Computed interface changes in a 68-residue minibinder against Polycomb protein SCMH1-like

The target was the Polycomb protein SCMH1-like from Bilateria, a relative of the Polycomb group proteins that help keep genes silent; the chain used may be only one domain of it.

Target sequence: MRKPVPQKALEWKDARRIKHARSGRPSRVPSQYQGHFSWDKYLKETGASSAPSSCFRQSLTPPLNEFKAGMKLEAQDPRNTTSTCIATVVGLTGSRLRLRLDGSDNKNDFWRLVDSSEIQPIGNCEKSGGMLQPPLGFRLNASSWPMFLLKTLNGAEMAPSRIFHKQEPPAPEQNSFQVGMKLEAVDRKNPHFICPATAGALRGVEVLVTFDGWRGAFDYYCRYDSRDIFPVGWCALTGDNLQSPGTKG

The binder was a minibinder of 68 residues, and every change was made to this chain or to an improved descendant of it.

Starting binder sequence: MSVKERIIIGFLISLLEQMKETDDPEEKKDLIKQFEEIIKFTKENGLMQGYKEILKILEKIFEKLKKQ

Here is the predicted structure of the unmutated complex.
Amino acid sequence: MRKPVPQKALEWKDARRIKHARSGRPSRVPSQYQGHFSWDKYLKETGASSAPSSCFRQSLTPPLNEFKAGMKLEAQDPRNTTSTCIATVVGLTGSRLRLRLDGSDNKNDFWRLVDSSEIQPIGNCEKSGGMLQPPLGFRLNASSWPMFLLKTLNGAEMAPSRIFHKQEPPAPEQNSFQVGMKLEAVDRKNPHFICPATAGALRGVEVLVTFDGWRGAFDYYCRYDSRDIFPVGWCALTGDNLQSPGTKG
Amino acid sequence: MSVKERIIIGFLISLLEQMKETDDPEEKKDLIKQFEEIIKFTKENGLMQGYKEILKILEKIFEKLKKQ
């Protein structure tokens, strides 16, 4: 006999809800957070504290994002960090850019904060005595790169130098996280998403990022000064999209 | 000089340096093709119009190296 389809298929439009408990008790967490997640309410209900802003390597005032889709810039290749490539802004959210290396496919897009030192205006590499390189996995042969680059830049909308930020925020002097503190973190498996998270463990200069309600599915260690972690309220301040906590306690 | 013009010059110089240093005839043939393609693109798109003297110098070096 086939198992019945779960009855709880109500209007969880992100479709991250998997199923409800067999005991017939609906999970409190999904009802509370569907479409209306509130840090204030969540912190009161859990009795948790948020990590202070001083724990993070993030600007106290969210960096202004003046980029537009279609603008081109220089970016370090995330798969070959000694190479500087041309990238196109293919998406924007809050203080983050979704970037695609020109000459690569759409399966290797990556996200950068607008104040990252890993992006620069076009011309920066040449001024430093370097040459722009094809991305890892460039879809043409290497001898085609100069002509590909020139054609790409011909008529391109280059991101103006003035919209770049000159410096990343300073790293905190030490790891001040404590186990149990709440934060916002990039889901490294789906880096478009920033999710509610908890400092689950400390390991010297590393913090275990645990995603609330996901039972360790996406947990990762990172340095305390990682640019993938943010104070509570970051998404609200920058206009990024904070996901609700998971429902699998 | 625009960023595009500086990049063009950088590629042309790099190709000339590689043509001078290579002992591989097939590599040299490929470098010649790349140089010629860049020059053609530059002229067809009206690039480097204020810098024709620089292009002439690079083309003279190119013809000299092509014959070696």
């Amino acid at each position: 006999m086939r198992k019945p389809v779960p009855q709880k298929a109500l209007e969880w439009k992100d479709a991250r809800r998997i199923k409800h408990a067999r005991s017939g008790r609906p999970s409190r967490v999904p009802s509370q957070y569907q479409g209306h997640f509130s840090w204030d309410k969540y912190l009161k209900e859990t009795g948790a504290s948020s990590a202070p802003s001083s724990c993070f390597r993030q600007s106290l005032t969210p960096p202004l994002n003046e980029f537009k889709a279609g603008m081109k810039l220089e970016a370090q290749d995330p798969r070959n960090t000694t190479s500087t490539c041309i990238a196109t802004v293919v998406g924007l959210t809050g203080s983050r850019l979704r970037l695609r290396l020109d000459g690569s496919d759409n399966k290797n897009d990556f996200w950068r904060l607008v104040d990252s030192s890993e992006i620069q205006p076009i011309g920066n590499c040449e001024k430093s005595g370097g040459m722009l390189q094809p991305p890892l996995g460039f879809r043409l042969n290497a001898s085609s790169w100069p002509m590909f680059l020139l054609k790409t830049l011909n008529g391109a909308e280059m991101a103006p130098s003035r919209i770049f930020h000159k410096q990343e925020p300073p790293a905190p002097e030490q790891n001040s996280f404590q186990v149990g503190m709440k934060l916002e973190a990039v889901d490294r498996k789906n880096p478009h998403f920033i999710c509610p998270a908890t400092a689950g463990a400390l390991r010297g200069v590393e913090v275990l990022v645990t995603f609330d309600g996901w039972r360790g599915a996406f947990d990762y260690y990172c340095r305390y000064d990682s640019r993938d972690i943010f104070p509570v309220g970051w998404c609200a301040l920058t206009g990024d999209n904070l996901q609700s906590p998971g429902t699998k306690g | 000089m625009s960023v595009k013009e500086r990049i063009i010059i950088g590629f042309l110089i790099s190709l000339l340096e590689q043509m001078k240093e290579t002992d591989d005839p097939e590599e040299k043939k490929d470098l010649i093709k790349q140089f010629e393609e860049i020059i053609k693109f530059t002229k067809e798109n009206g690039l480097m119009q204020g810098y024709k003297e620089i292009l002439k110098i690079l083309e003279k070096i190119f013809e000299k190296l092509k014959k070696q």

The site on the target combined a helical stretch with nearby loops. The helical part offered mostly nonpolar side chains, among them Met147, Leu149, Leu150 and Leu153, with Pro146 and the small polar Ser143 alongside. The loops added Ile122, Gly123 and Met131, and Asn154 supplied a polar group at one edge. Glu126 and Lys127 brought opposite charges close together.

The starting binder met this surface with two helices. On the first, Val3 touched target Ile122 and Gly123, Lys4 touched Leu153, Arg6 formed a salt bridge with Glu126, Ile8 lay against Leu150, Phe11 reached Met131, Trp145, Pro146 and Leu149, and Ser14 met Met131. On the second, Gln34 met Ser143, Glu37 met Met147, Ile38 met Met147 and Leu150, Phe41 covered Met147, Leu150, Lys151 and Asn154, and Asn45 hydrogen-bonded to Asn154.

All structures here are computed models, and whether a change helped, hurt or made no difference to binding was likewise a computed judgement, not a measurement. In each trial the changed binder was compared with the parent, the best design up to that point.

Trial 1 placed histidine in place of Val3, on the first helix. The change was predicted to be damaging, and the parent was kept. Val3 had rested on target Ile122 and Gly123. His3 kept both contacts and added a hydrogen bond to the backbone of Ile122, so the contacts alone do not explain the loss. One possible reason is that a polar ring suits this nonpolar spot less well than a small greasy side chain.

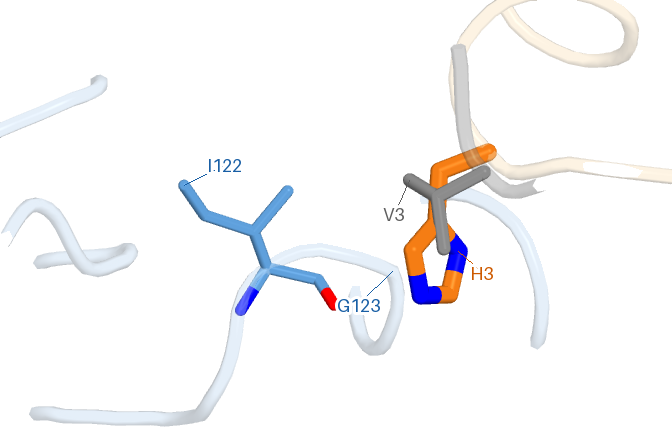
Close-up of histidine in place of Val3, with target residues Ile122 and Gly123. Each close-up shows one of several predicted models, with close polar atoms joined by dashes; a bond that most other predictions lack is treated as absent in the text.

Trial 2 placed alanine in place of Phe11, in the middle of the first helix's contact face. This version was expected to be a weaker binder, so the parent stayed. Phe11 had spanned target Met131, Trp145, Pro146 and Leu149, whereas Ala11 made only slight contact with Met131 and Pro146. Elsewhere, binder Gln34 shifted from Ser143 to Ser144. The likely reason is size: alanine is too short to replace the surface that phenylalanine had covered.

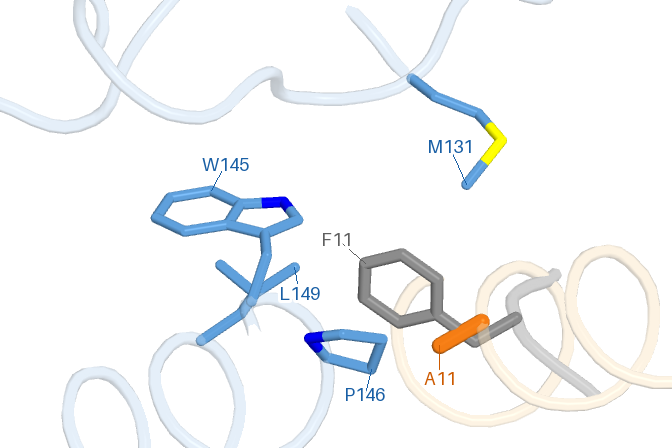
Close-up of alanine in place of Phe11, with target residues Met131, Trp145, Pro146 and Leu149.

Trial 3 placed isoleucine in place of Phe41, on the second helix. The change was predicted to be severely damaging, and the parent was retained. Phe41 had lain across target Met147, Leu150, Lys151 and Asn154. With Ile41 the model gave no placement that could be trusted, so no new contacts can be read. Isoleucine is greasy too, which suggests that the size or flat aromatic ring of phenylalanine mattered here, and not its nonpolar character alone.

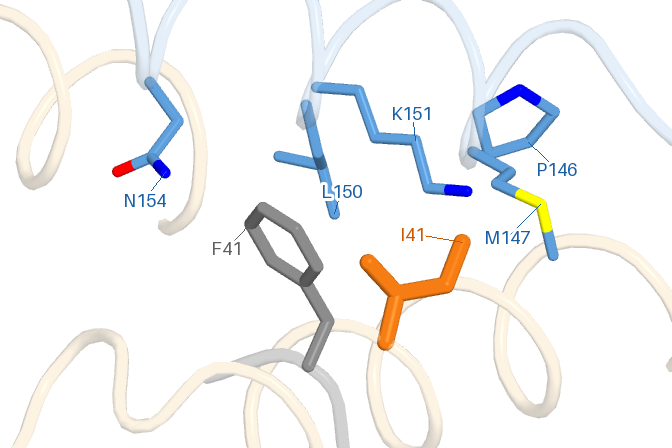
Close-up of isoleucine in place of Phe41, with target residues Pro146, Met147, Leu150, Lys151 and Asn154.

Trial 4 combined two changes, glycine in place of Ser14 and phenylalanine in place of Gln34. Together they were predicted to be severely damaging, and the parent did not change. Ser14 had touched target Met131, a contact that Gly14 did not hold. Phe34 kept Gln34's contact with Ser143 and added Pro146, while binder Phe11 gained Leu150 and lost Trp145. Glycine has no side chain and tends to loosen helices, which may have contributed, but the pair was never separated and neither change can be singled out.

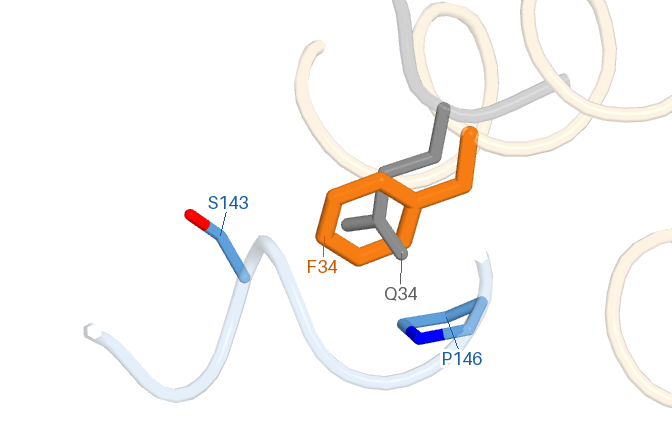
Close-up of phenylalanine in place of Gln34, with target residues Ser143 and Pro146.

Trial 5 returned to the third position, with leucine in place of Val3. It was expected to be a weaker binder than the parent, which was therefore kept. Leu3 held Val3's contacts with target Ile122 and Gly123 and also reached Glu126, and binder Lys4 gained a hydrogen bond to Asn154. More contacts thus came with a poorer prediction, and the contacts do not say why. The bulkier side chain may simply fit less well than valine.

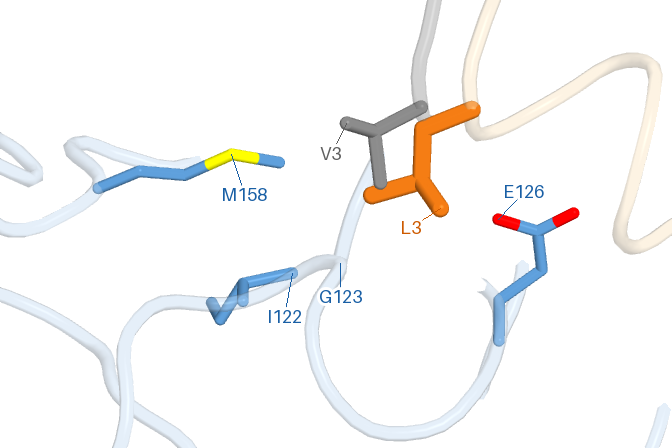
Close-up of leucine in place of Val3, with target residues Ile122, Gly123, Glu126 and Met158.

Trial 6 joined glutamine in place of Lys4 with lysine in place of Glu21, both on the first helix. The pair was predicted to be advantageous, and this binder became the new parent. Lys4 had leaned on target Leu153; Gln4 instead hydrogen-bonded to the backbone of Leu150. Residue 21 had no steady contact with the target before or after. The new hydrogen bond is a plausible source of the gain, but since the changes came together, the share of each is unknown.

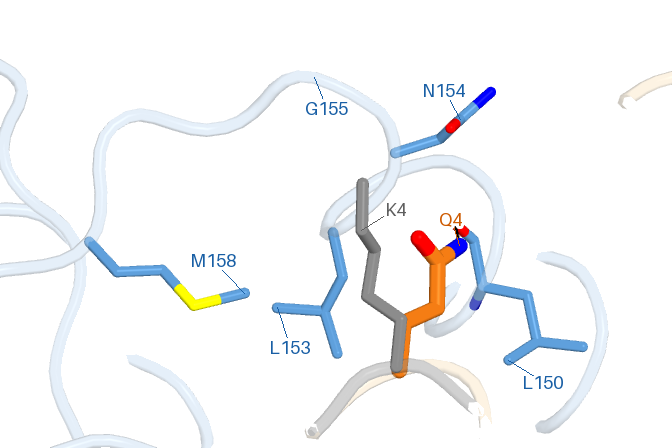
Close-up of glutamine in place of Lys4, with target residues Leu150, Leu153, Asn154, Gly155 and Met158.

Trial 7 placed tyrosine in place of Leu47, in the loop after the second helix. The resulting design was expected to be a stronger binder and replaced the parent. Leu47 had made no steady contact with the target, whereas Tyr47 both touched Asn154 and hydrogen-bonded to it. Binder Gln4 also gained Met158, and Phe11 gained Leu150. Tyrosine pairs a broad ring with a polar hydroxyl, which probably let it use the polar edge of the site in a way leucine could not.

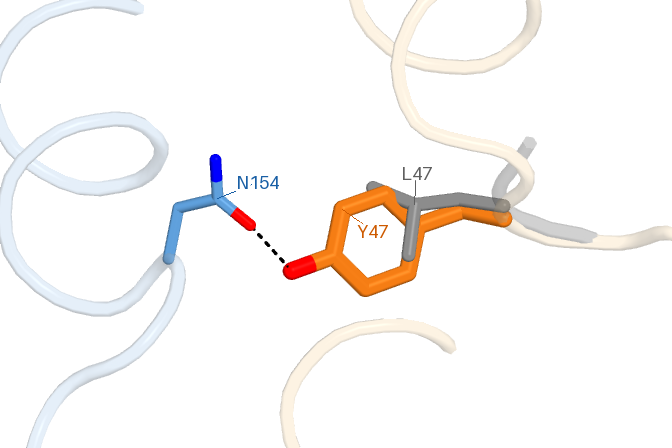
Close-up of tyrosine in place of Leu47, with target residue Asn154.

Trial 8 placed aspartate in place of Phe41. The change was predicted to be severely damaging, leaving the parent as it was. Asp41 still touched target Met147 and Leu150 but gave up Lys151 and Asn154. Around it, binder Gln4 gained Leu153 and Ile7 gained Leu132 and Leu153, while Val3 lost Gly123, Phe11 lost Leu150 and Ser14 lost Met131. A small, negatively charged side chain is a poor substitute for a large aromatic one against methionine and leucine, which probably accounts for much of the loss.

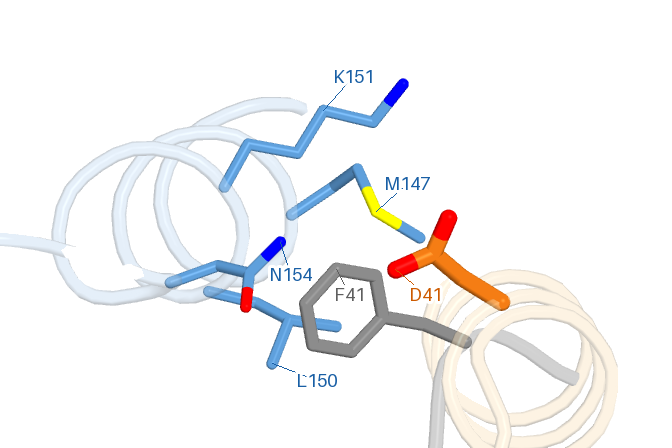
Close-up of aspartate in place of Phe41, with target residues Met147, Leu150, Lys151 and Asn154.

Trial 9 made three changes on the first helix: methionine in place of Gln4, glutamine in place of Gly10 and leucine in place of Phe11. The combination was predicted to be advantageous and was carried forward as the parent. Gln4 had been touching target Met158; Met4 lay instead against Leu150, Leu153 and Asn154. Gly10 had only grazed Met131, while Gln10 met Glu126 and Met131 and hydrogen-bonded to the backbone of Gly130. Leu11 kept Pro146 and Leu150 but gave up Phe11's contacts with Met131, Trp145 and Leu149, and binder Val3 lost Gly123. The new contacts at positions 4 and 10 may have outweighed those lost at 11, though the trial cannot divide the credit.

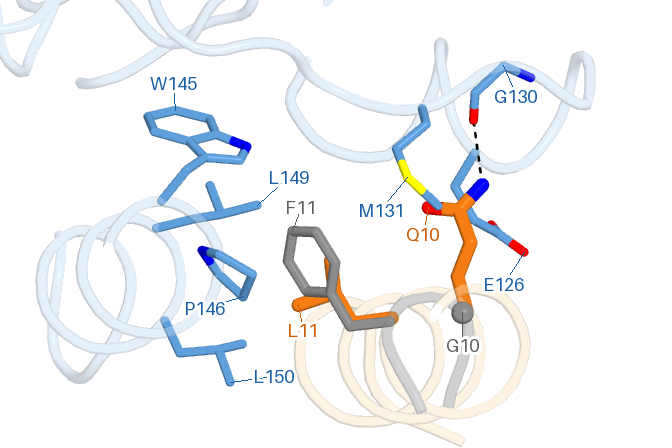
Close-up of leucine in place of Phe11 and glutamine in place of Gly10, with target residues Glu126, Gly130, Met131, Trp145, Pro146, Leu149 and Leu150.

Trial 10 placed alanine in place of Glu37, on the second helix. The change was predicted to be tolerated, with binding about equal to the parent's, and it was not carried forward. Glu37 had touched target Met147, and Ala37 barely did. A charged side chain probably gains little from a nonpolar methionine, so there was little to lose.

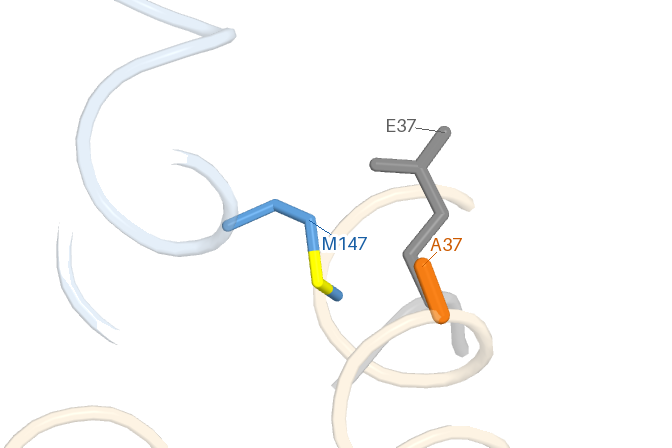
Close-up of alanine in place of Glu37, with target residue Met147.

Trial 11 placed lysine in place of Arg6. It was predicted to be tolerated, neither clearly better nor worse, and the parent stayed in place. Arg6 had touched target Glu126 and formed a salt bridge with it, while sitting close to the like-charged Lys127. Lys6 kept the contact with Glu126, though the salt bridge was no longer seen, and binder Val3 regained Gly123. Both side chains are positively charged, which may be enough beside Glu126.

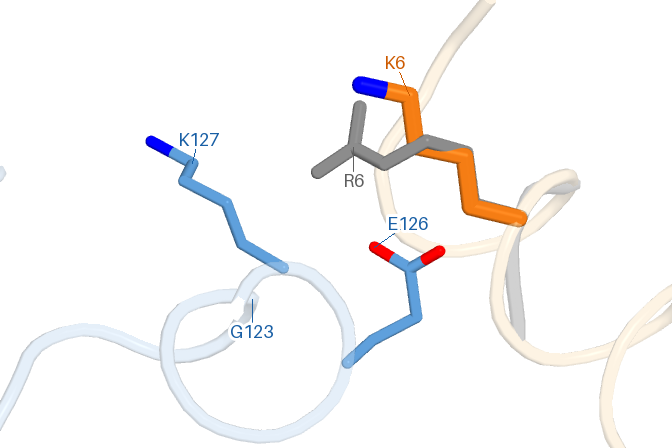
Close-up of lysine in place of Arg6, with target residues Gly123, Glu126 and Lys127.

Trial 12 placed arginine in place of Leu11. Binding was expected to be much the same as the parent's, and the change was not adopted. Leu11 had rested on target Pro146 and Leu150. Arg11 left both, touching Met131 and hydrogen-bonding to the backbone of Leu132. The long, polar-tipped side chain seems to have found new partners that roughly made up for the greasy contacts it gave up.

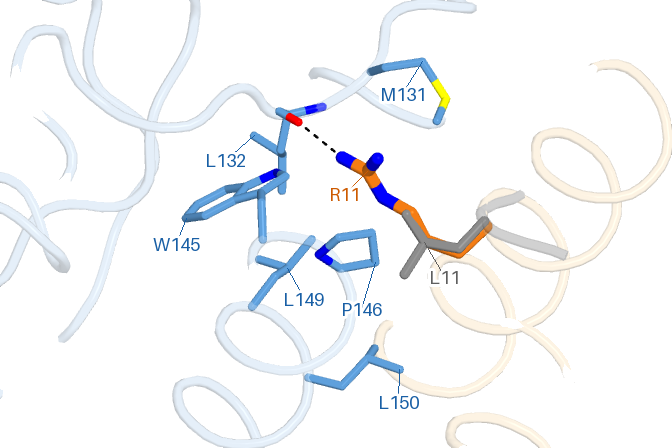
Close-up of arginine in place of Leu11, with target residues Met131, Leu132, Trp145, Pro146, Leu149 and Leu150.

Trial 13 placed glutamine in place of Asn45, near the end of the second helix. This was another change predicted to be tolerated, and the parent was unchanged. Asn45 had hydrogen-bonded to target Asn154, and Gln45 did the same, although binder Phe41 lost its contact with Lys151. The two side chains carry the same amide group and differ only in length, which fits the neutral prediction.

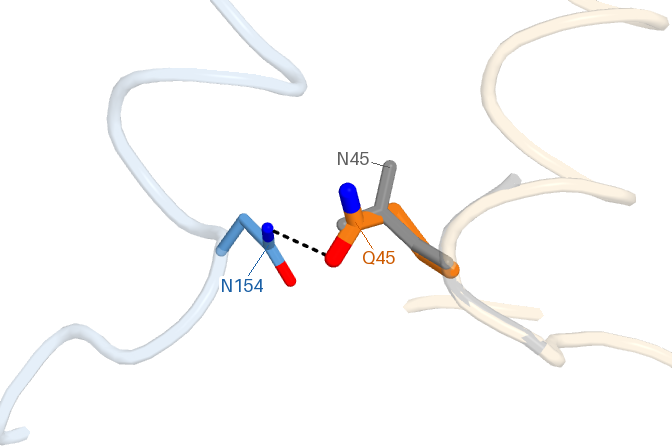
Close-up of glutamine in place of Asn45, with target residue Asn154.

Trial 14 paired arginine in place of Ile7 with methionine in place of Gln10. The pair was predicted to be severely damaging, and the parent was kept. Ile7 had made light contact with target Ile122, Leu132, Leu149, Leu150 and Leu153. Arg7 touched Glu126 and Leu153 and formed a salt bridge with Glu126, but binder Arg6 lost its own contact with that residue. Met10 kept Met131 and lost both Glu126 and the hydrogen bond to the backbone of Gly130. Leu11 gained Met131 and Ile38 gained Met147, while Val3 lost Ile122 and Met4 lost Leu150. Putting a charge where a greasy side chain had faced mostly nonpolar residues is a likely part of the problem, but the two changes were not tested apart.

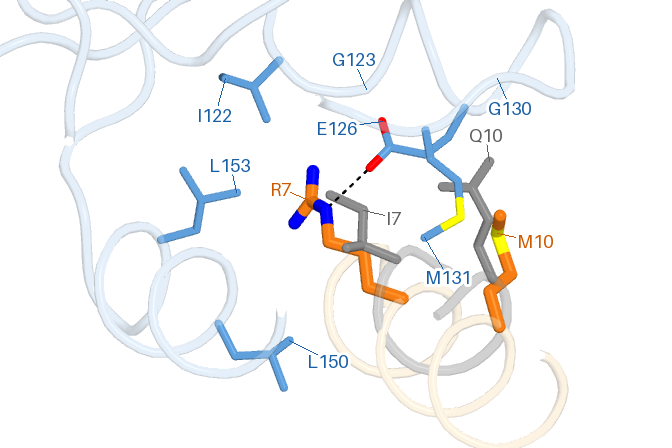
Close-up of arginine in place of Ile7 and methionine in place of Gln10, with target residues Ile122, Gly123, Glu126, Gly130, Met131, Leu150 and Leu153.

Trial 15 placed leucine in place of Tyr47, restoring the residue the starting binder had there. It was predicted to be tolerated, about level with the parent, which was retained. Tyr47 had touched target Asn154 and hydrogen-bonded to it, and Leu47 only brushed against it. The benefit predicted for tyrosine in trial 7 therefore did not show in reverse. The first helix had changed in between, so the value of this contact may depend on its surroundings.

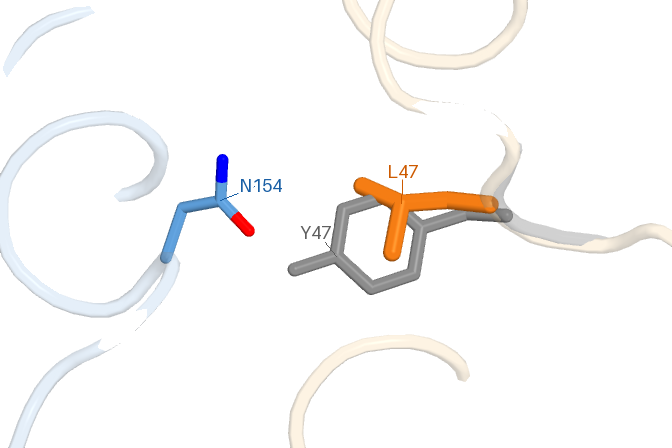
Close-up of leucine in place of Tyr47, with target residue Asn154.

Trial 16 combined isoleucine in place of Leu11 with phenylalanine in place of Ile38, one change on each helix. The double change was expected to be a weaker binder, and the parent stood. Leu11 had met target Pro146 and Leu150, whereas Ile11 met only Leu149. Ile38 had met Leu150, and Phe38 reached Pro146, Met147 and Leu150. The larger ring thus gained contacts without a better prediction; crowding between the helices is possible, but the contacts do not settle it, nor do they show which change mattered more.

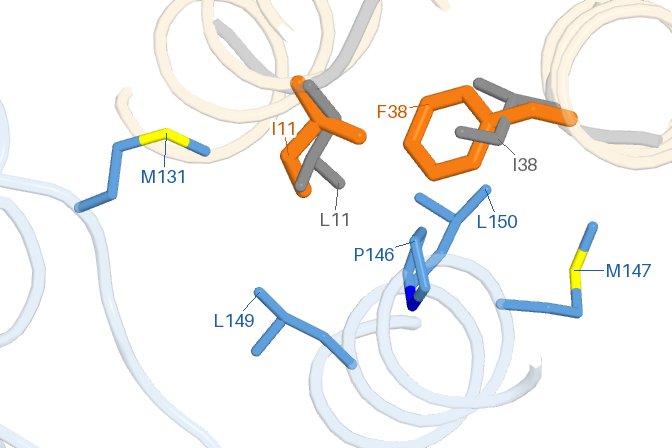
Close-up of isoleucine in place of Leu11 and phenylalanine in place of Ile38, with the old binder laid onto the new pose and target residues Met131, Pro146, Met147, Leu149 and Leu150.

The best design overall was the one from trial 9. It differed from the starting binder by methionine at position 4, glutamine at 10, leucine at 11, lysine at 21 and tyrosine at 47, and it was expected to be a far stronger binder than the start.

Best binder sequence: MSVMERIIIQLLISLLEQMKKTDDPEEKKDLIKQFEEIIKFTKENGYMQGYKEILKILEKIFEKLKKQ

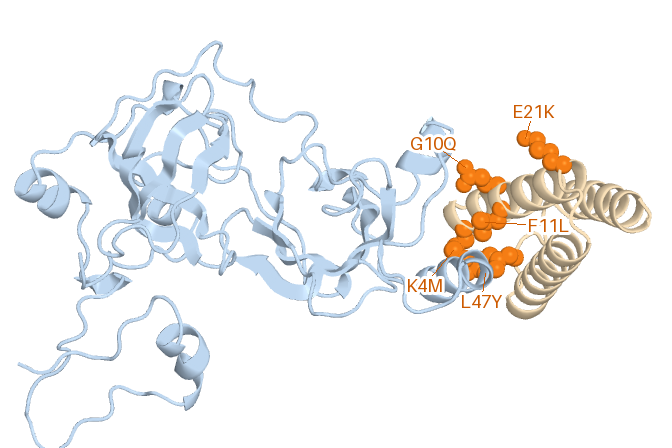
The whole final complex, with the target in pale blue, the binder in pale orange and the side chains that differ from the start as orange spheres.

Taken together, the predictions favor a binder that lays two helices over the target's nonpolar helical surface and places polar groups at its edges. Position 41 carried the clearest demand: phenylalanine over target Met147, Leu150, Lys151 and Asn154, with both isoleucine and aspartate predicted to be far worse. Position 3 favored valine beside Ile122; histidine and leucine each kept its contacts and were still predicted to be weaker. Position 11 needs a side chain with reach. Alanine was predicted to cost binding in the starting binder, while leucine and arginine appeared interchangeable in the later one, and isoleucine remains uncertain because it was tried only alongside a change at 38.

Around this core, a positive charge at position 6 suits target Glu126, and either arginine or lysine should serve. An amide at position 45 suits Asn154, in asparagine or glutamine alike. Tyrosine at 47 can also use Asn154, though its predicted benefit was not constant. Methionine at 4, against Leu150 and Leu153, and glutamine at 10, near Glu126 and Gly130, belong to the best design, but their separate worth was not shown. Position 37 appears free to vary. The predictions advise against shrinking or charging position 41, and they give reason for caution about a charge at 7, glycine at 14, or phenylalanine at 34 or 38, each of which was tried only in a losing pair. They also warn against counting contacts alone, since several changes that added them were still predicted to bind less well.